# A nanobody interface on the DnaA C-terminal domain

A tyrosine at the end of a helix marks the binding site on this target, a chromosomal replication initiator DnaA C-terminal domain-containing protein. Together with a phenylalanine, a leucine and an isoleucine, it provides nonpolar surface in a site otherwise rich in glutamate.

Target sequence: MCKSEIFAEILNLVGKETEVSTELILSSSKVTEVVDARSIVVFFLTEYGLYPEQIAALLHKTSASIRYLISTFESRKNTNKMIAIYLQNIRKSLENE

Starting nanobody (VHH): QVQLVESGGGLVQPGGSLRLSCAASGFRFFLRNMNWVRQPPGKGLEWVSGISATGDTTVYADSVEGRFTIIRDNDKKMVYLQMTSLKTEDTAVYYCAKDKNIGMVRRGGDYDHEGQGTQVTVSS

The predicted pose of the binder on its target:
């Protein structure tokens, strides 16, 4: 229950910040901007201590695909410098009231 | 505005037990790691324990590990500190504190105390 509330908040914040709809984030789309947003959702869920299996269940993906997104995230940040800005803004939102 | 209200302190003999409570409001409690900190007489703040936002991970200062248990109830927006085997050096004002950081809870935490605190006195 508490994990689904954390997920819903992260999903909404990422969608707002990246301007990628939550429907696209949850979809099978492999468009770069959509995968960037999905990777950010995965990043924050791991920050809250969720395991890949739990994240996979929330996103309706496989554990393998979640582990892939986790393992490639640093490279993705280096390729798209906007991701660091998105992370800063989303973190501020999570830390504010 | 952030409000943290501690209660449950008191006078207890060495070896005794107490359960402290903290009622939280004014922030999104479910997103935040929470801490207990204490201020012994004439000393600065000392971190005691932390609990992750989900409640799945707890951390303790070495001086209290095995004797104190931190618990949270996200539905009631409550944090508790169950203290057992109390020692005179546990005498302090105890504060509940919201962690400044999101993510994984760490030993030592990073917090501000917001409440009045609750006095615990361990004395014969």
């Amino acid at each position: 229950m508490c994990k689904s509330e954390i997920f819903a908040e992260i999903l909404n914040l990422v969608g707002k910040e990246t301007e990628v709809s939550t429907e696209l984030i949850l979809s099978s789309s492999k468009v770069t901007e959509v995968v960037d947003a999905r990777s950010i959702v995965v990043f924050f869920l791991t920050e809250y201590g969720l395991y890949p299996e739990q994240i996979a269940a929330l996103l309706h993906k496989t554990s393998a695909s979640i582990r892939y997104l986790i393992s490639t995230f640093e490279s993705r940040k280096n390729t798209n410098k906007m991701i660091a800005i998105y992370l800063q803004n989303i973190r501020k939102s999570l830390e504010n009231e | 505005q952030v409000q943290l209200v501690e209660s449950g302190g008191g006078l207890v003999q060495p070896g005794g037990s107490l359960r402290l409570s903290c009622a939280a409001s004014g922030f999104r409690f479910f997103l935040r790691n929470m801490n207990w900190v204490r201020q012994p007489p004439g000393k600065g703040l000392e971190w005691v324990s932390g609990i992750s936002a989900t409640g799945d991970t707890t951390v303790y200062a070495d001086s209290v590990e095995g004797r104190f248990t931190i618990i949270r109830d996200n539905d009631k927006k409550m944090v508790y500190l169950q203290m057992t085997s109390l020692k005179t050096e546990d005498t302090a004002v105890y504060y509940c504190a919201k962690d400044k950081n999101i993510g994984m809870v760490r030993r030592g935490g990073d917090y501000d105390h917001e409440g009045q605190g609750t006095q615990v006195t361990v004395s014969s």

Residues are numbered sequentially along each chain, not by an antibody scheme. Each trial alters the binder and is compared with the best design so far. All structures and verdicts on binding here come from prediction, and none has been measured.

In the starting model, the binder's first loop, CDR1, spans both ends of the target chain. Its R28 forms a salt bridge with target E9, F30 rests on target E5 and I6, L31 hydrogen-bonds through its backbone to target Y48, and R32 holds target E95. In CDR2, A53 lies against target Y48, while T54 and D56 meet the target's N-terminus. CDR3 places I102 among target F44, Y48, R91, L94 and E95.

## The terminal helices and the edge of the central helix

Trial 1 makes the change T54S, and computed binding goes down sharply. The binder's threonine rests against target C2 and K3, whereas the serine variant cannot be placed reliably on the target. Serine keeps the hydroxyl and lacks only a methyl group, which suggests that the methyl matters, either for packing or for restricting the loop's shape.

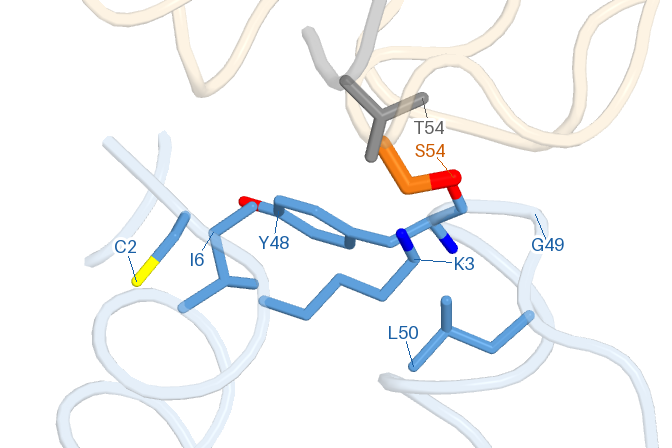
T54S beside target C2, K3, I6 and Y48, with the old side chain in gray, the new one in orange and target residues in blue. In every panel, a dashed line is a polar contact in that particular model; a bond that most other predictions lack is treated as absent in the text.

In trial 2, R28Y comes out far behind in the prediction. The arginine pairs with target E9 and hydrogen-bonds to the backbone of target S93 and N96, linking the two terminal helices. Tyrosine has no positive charge to offer the glutamate, a plausible reason why no dependable complex emerges.

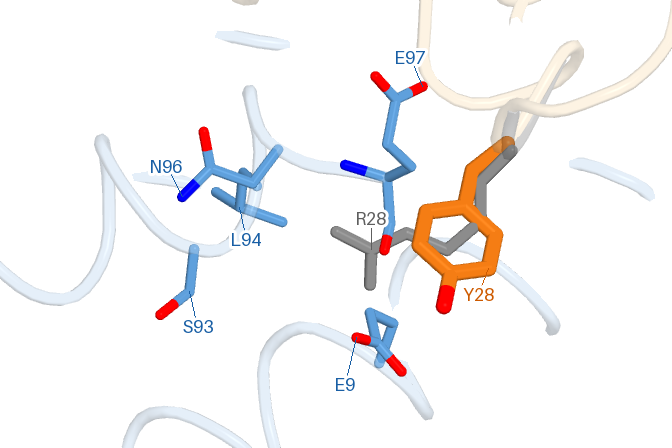
R28Y laid onto the earlier design's pose, near target E9, S93 and N96.

Trial 3, M104I, leaves computed binding about level, and methionine stays. Both residues make the same backbone-to-backbone hydrogen bond with target E47. That bond does not involve the side chain, which probably explains why a branched replacement is tolerated.

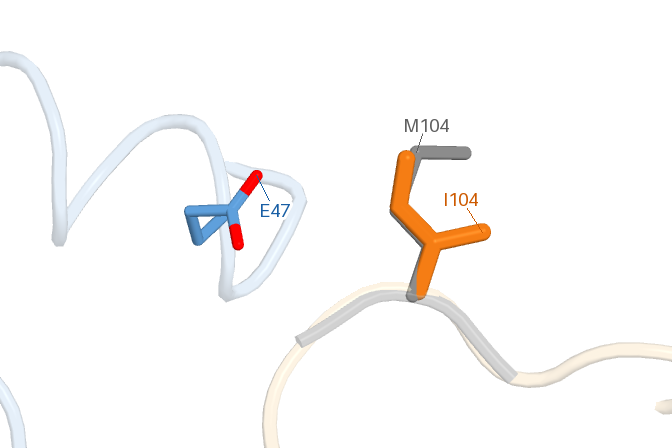
M104I next to target E47.

## Target E95 and the nonpolar patch

With R32N, trial 4 gives a much poorer predicted binder. The arginine lies along target E95 and donates a hydrogen bond to its backbone; with asparagine, the binder's placement becomes uncertain. A short, neutral amide probably cannot match arginine's reach or its attraction to this acidic helix end.

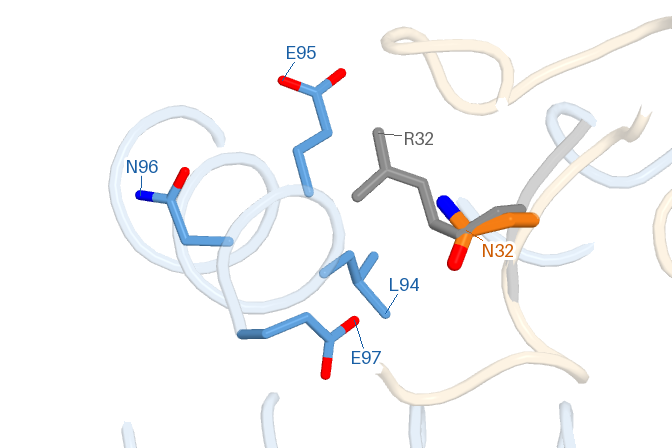
R32N beside target L94, E95, N96 and E97.

Trial 5 combines G26M, R32T and K100Y and underperforms heavily in silico. Beforehand, binder G26 and K100 only graze target E97 and E95, respectively, while R32 is bonded to E95. The variant has no trustworthy docking. Losing the arginine is a reasonable suspect given trial 4, but the effects of these changes cannot be separated.

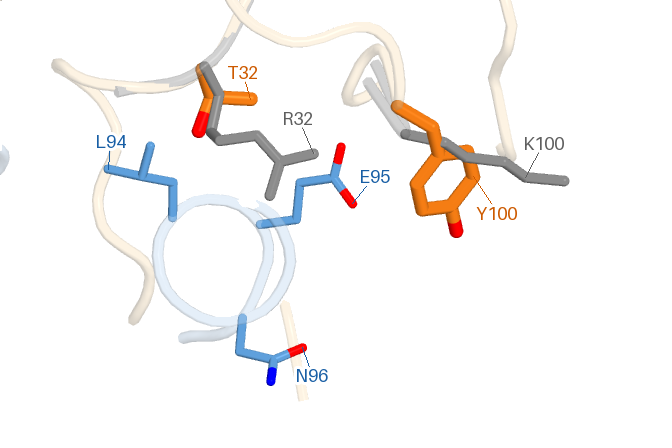
R32T and K100Y laid onto the earlier design's pose, near target L94, E95 and N96.

Trial 6 tests I102M, and computed binding falls steeply. The isoleucine nestles against target F44, Y48, R91, L94 and E95, with its backbone hydrogen-bonded to E95. Methionine is also nonpolar, yet the prediction no longer settles on a complex. The patch appears to need the compact, branched shape of isoleucine as well as its hydrophobicity.

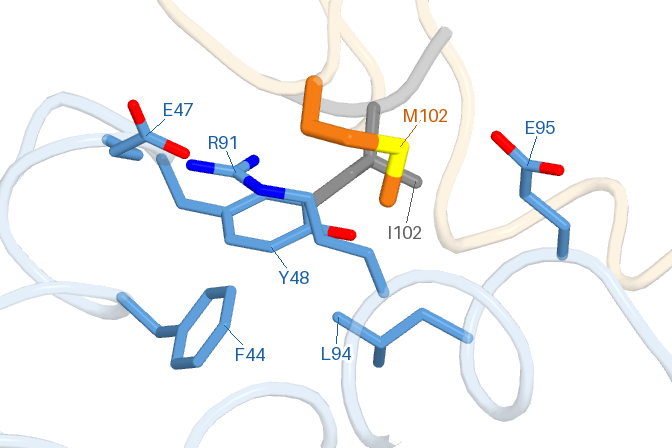
I102M among target F44, Y48, R91, L94 and E95.

## The acidic rim facing CDR1 and CDR3

In trial 7, R28N, F30S and D110G together come out far behind in the prediction. Binder N28 gives up the salt bridge to target E9 and instead lies against target E97, bonding backbone to backbone. S30 hydrogen-bonds to target E5 but loses the ring's packing against E5 and I6. Binder L31 also shifts from target L94 to E97, and T54 loses target K3. Position 110 has no stable contact with either residue. The new polar contacts seem a poor exchange for charge pairing and nonpolar burial.

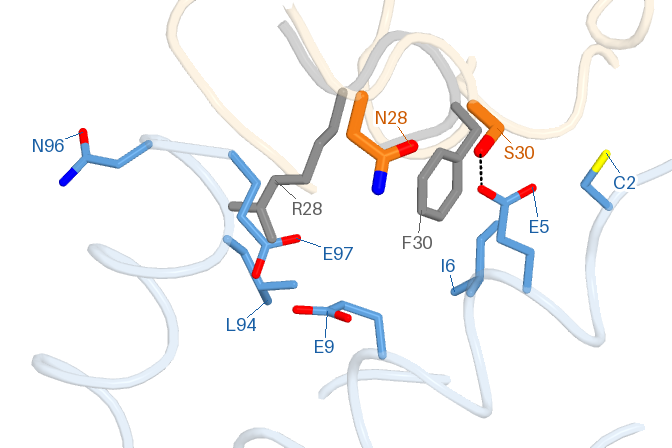
R28N and F30S with target E5, I6, E9 and E97.

Trial 8 introduces N101R, which outperforms the starting design in silico and is carried forward. Asparagine and arginine alike only brush target E95, so direct contacts do not explain the gain. A longer-range attraction between the added positive charge and the acidic site is one possibility.

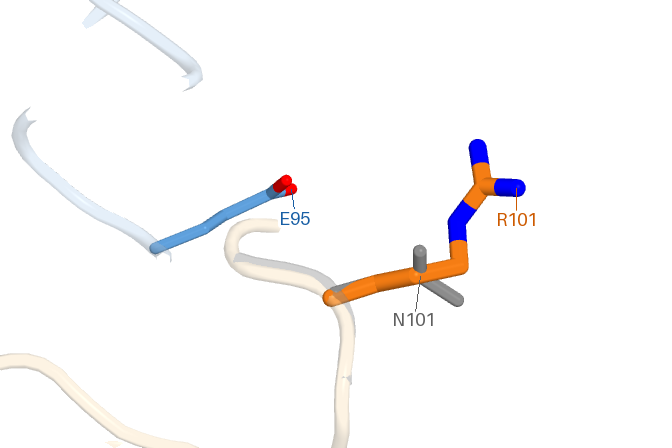
N101R near target E95.

G103N, in trial 9, yields a poorer predicted binder. The position stays in marginal contact with target E47, but its neighbours adjust: binder M104 gains packing against target G49, and I102 loses target R91. Glycine permits backbone angles that other residues disfavor, so replacing it may disturb how I102 sits.

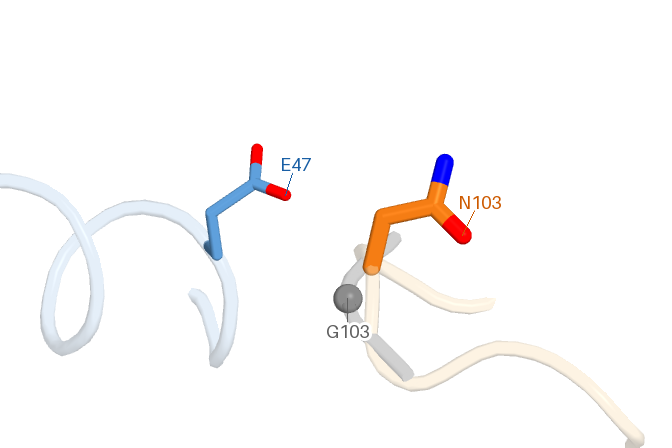
G103N near target E47.

Trial 10 makes the change R32Y, and computed binding goes down by a wide margin. Where arginine held the backbone of target E95, tyrosine leaves no credible bound arrangement. Since this large residue fares badly just as the small asparagine does, bulk alone seems unable to replace a flexible, positively charged hydrogen-bond donor.

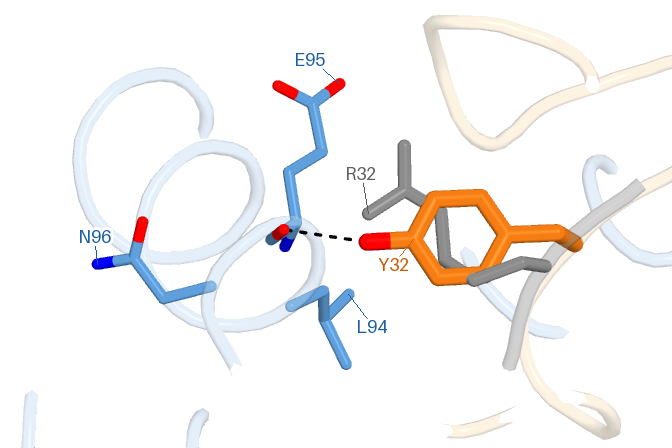
R32Y beside target L94, E95 and N96.

Trial 11 joins F27K, R32H and G103H, and the variant strongly underperforms in silico. Binder H32 still lies against target E95 but loses the bond to its backbone, hydrogen-bonding to target E97 instead. Positions 27 and 103 remain at the fringe. Binder R101 gains packing against E95, while M104 gains target G49 and I102 loses target R91, as in trial 9. The changes at both 32 and 103 may therefore contribute, although F27K cannot be excluded.

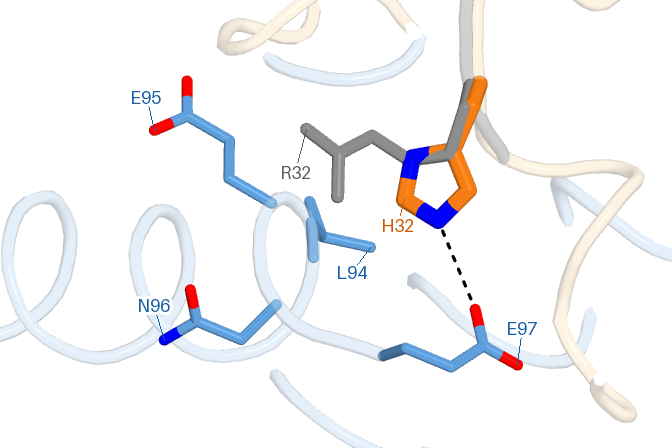
R32H beside target L94, E95, N96 and E97.

In trial 12, D112V comes out ahead in the prediction and joins N101R in the best design so far. Neither residue at 112 makes lasting contact with the target, and the new packing appears elsewhere, between binder L31 and target I6. The effect is presumably indirect: removing a negative charge may ease repulsion from the acidic site, or valine may alter how the loops are supported.

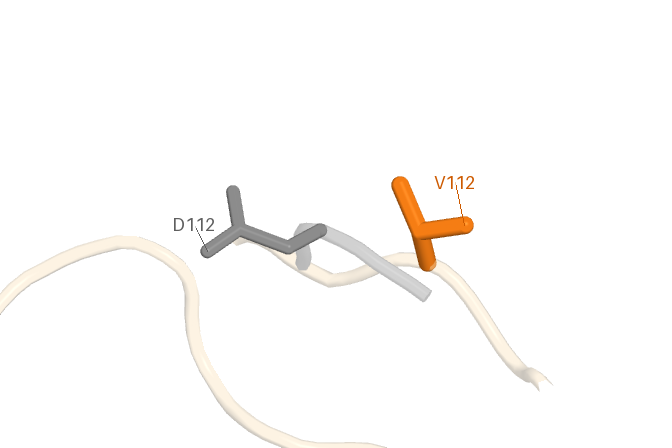
D112V on the binder, with no target residue close enough to be drawn.

Trial 13 brings together R32Y, K98N and M104Q and produces a far poorer predicted binder. In the best design so far, R32 supplements its hold on target E95 with a salt bridge to target E97. Binder K98 skims E97, and M104 keeps its backbone bond to target E47. The variant cannot be positioned with any assurance. R32Y was already damaging alone and may suffice here, though K98N removes a further positive charge.

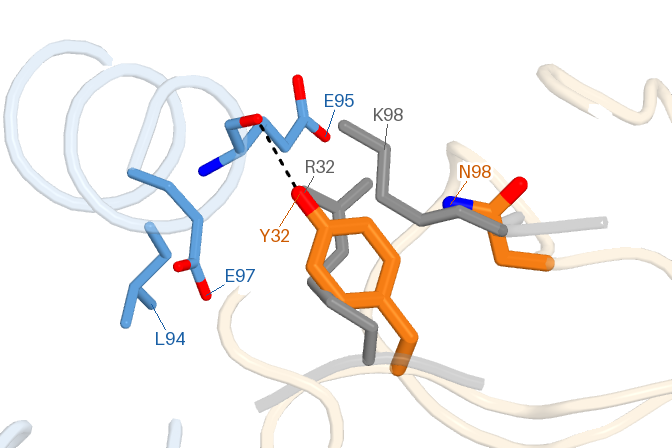
R32Y and K98N with target L94, E95 and E97.

## Around target E9 and Y48

With R28K, M104K and V105P in trial 14, computed binding goes up, and all three changes are kept. Binder K28 preserves the salt bridge with target E9 and lies against E9 and E97, without arginine's bonds to the backbone of target S93 and N96. K104 loses the backbone bond to target E47 and retains only a glancing contact, while position 105 still has no steady partner. Binder R32 gains packing against target E97 and a hydrogen bond to its backbone. No single change can take the credit, but the result suggests that charge at 28 matters more than arginine's additional hydrogen bonds.

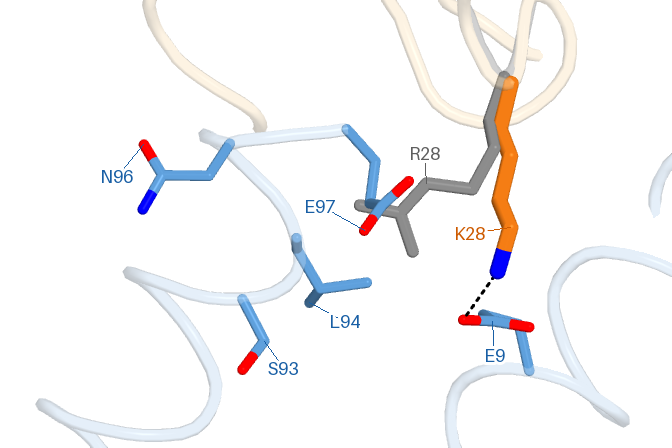
R28K with target E9, S93, N96 and E97.

Trial 15, K28Y, falls far behind in the prediction. The tyrosine lies against target E97 and bonds to it through the backbone, but the salt bridge to target E9 is gone. Binder R32 also loses its packing and backbone bond with E97. As in trial 2, an aromatic ring appears to be no substitute for the charge.

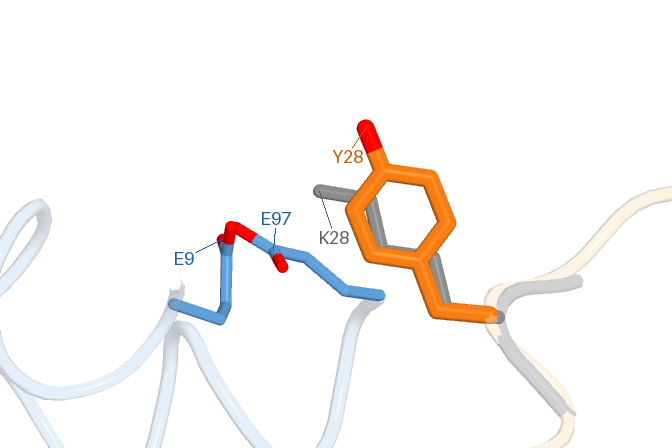
K28Y with target E9 and E97.

In trial 16, A53V underperforms by a large margin in silico. Valine keeps alanine's contact with target Y48 and also reaches target I6. However, binder L31 loses its backbone bond to Y48, D56 its salt bridge with target K3, and R32 its packing against target E97. The extra methyl groups probably act as a wedge, adding local contact at the expense of the surrounding fit.

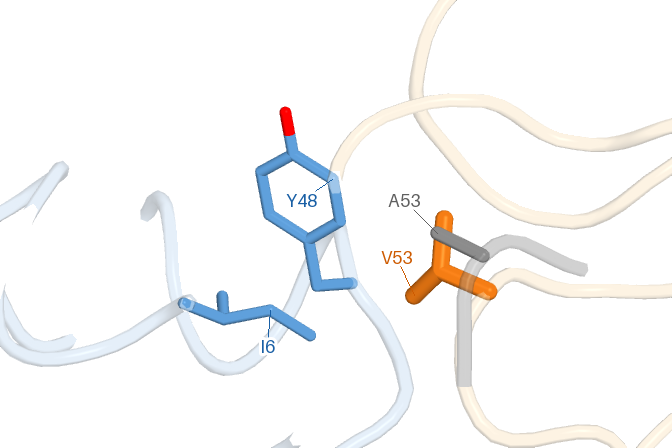
A53V against target I6 and Y48.

Trial 17 tries A53M, and the result is a much poorer predicted binder. Alanine's close fit against target Y48 gives way to a complex too uncertain to interpret. Both a branched and a flexible replacement fare badly, which points to a lack of room beside the tyrosine.

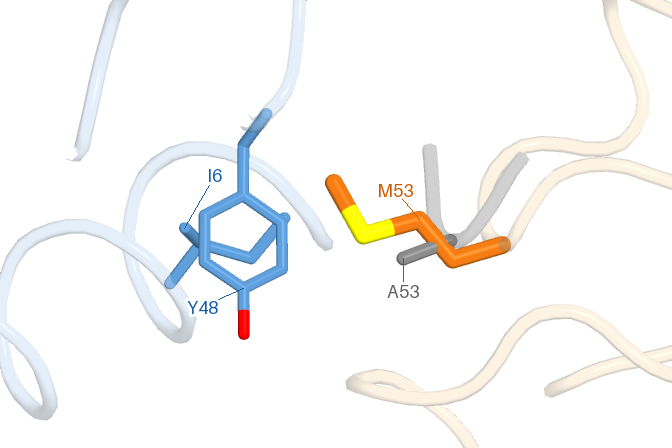
A53M with target I6 and Y48.

With K28H in trial 18, computed binding drops sharply. Histidine rests against target E97 and hydrogen-bonds to it, leaving target E9 without the salt bridge. Binder R32 loses its packing against E97, and T54 its contact with target K3. Histidine is shorter than lysine and mostly uncharged at neutral pH, so it probably shares the shortcoming of tyrosine here.

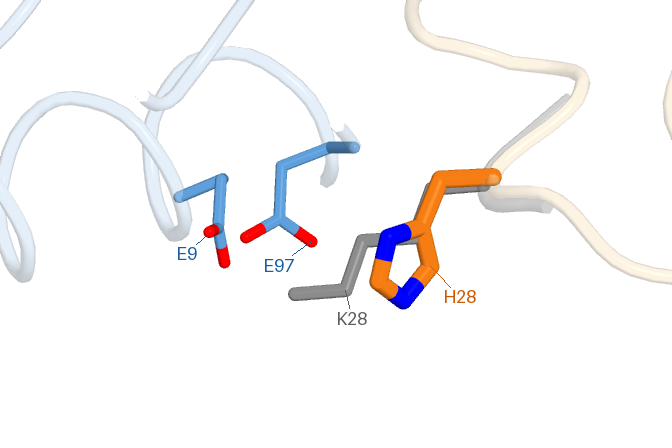
K28H with target E9 and E97.

## The interface as a whole

The best design overall is that of trial 14, which carries R28K, N101R, M104K, V105P and D112V. It comes out far ahead of the start in the prediction, and its interface is modelled with confidence. That interface also includes the binder's framework residues N74 and D75, against target C2 and M1 respectively.

Final sequence: QVQLVESGGGLVQPGGSLRLSCAASGFKFFLRNMNWVRQPPGKGLEWVSGISATGDTTVYADSVEGRFTIIRDNDKKMVYLQMTSLKTEDTAVYYCAKDKRIGKPRRGGDYVHEGQGTQVTVSS

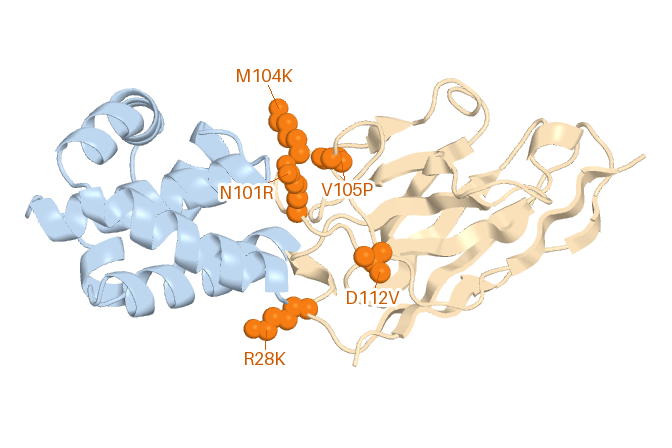
The whole final complex, with the target in pale blue, the binder in pale orange and the side chains that differ from the start as orange spheres.

The predictions favor a binder that surrounds a closely fitted nonpolar centre with positive charge. Binder position 28 calls for lysine or arginine to pair with target E9, and position 32 for arginine to hold the backbone at target E95 and E97. Near target Y48, the preferred residues are a small alanine at 53 and a branched isoleucine at 102, with glycine beside it at 103. Threonine at 54 suits target C2 and K3. Binder F30, L31 and D56 also contribute contacts, although none is tested alone.

At the periphery, the predictions tolerate variation at binder position 104 and favor changes that make CDR3 more positive, even without new direct contacts. They disfavor neutral replacements at 28 or 32, added bulk at 53, and even the conservative substitutions of serine at 54 and methionine at 102.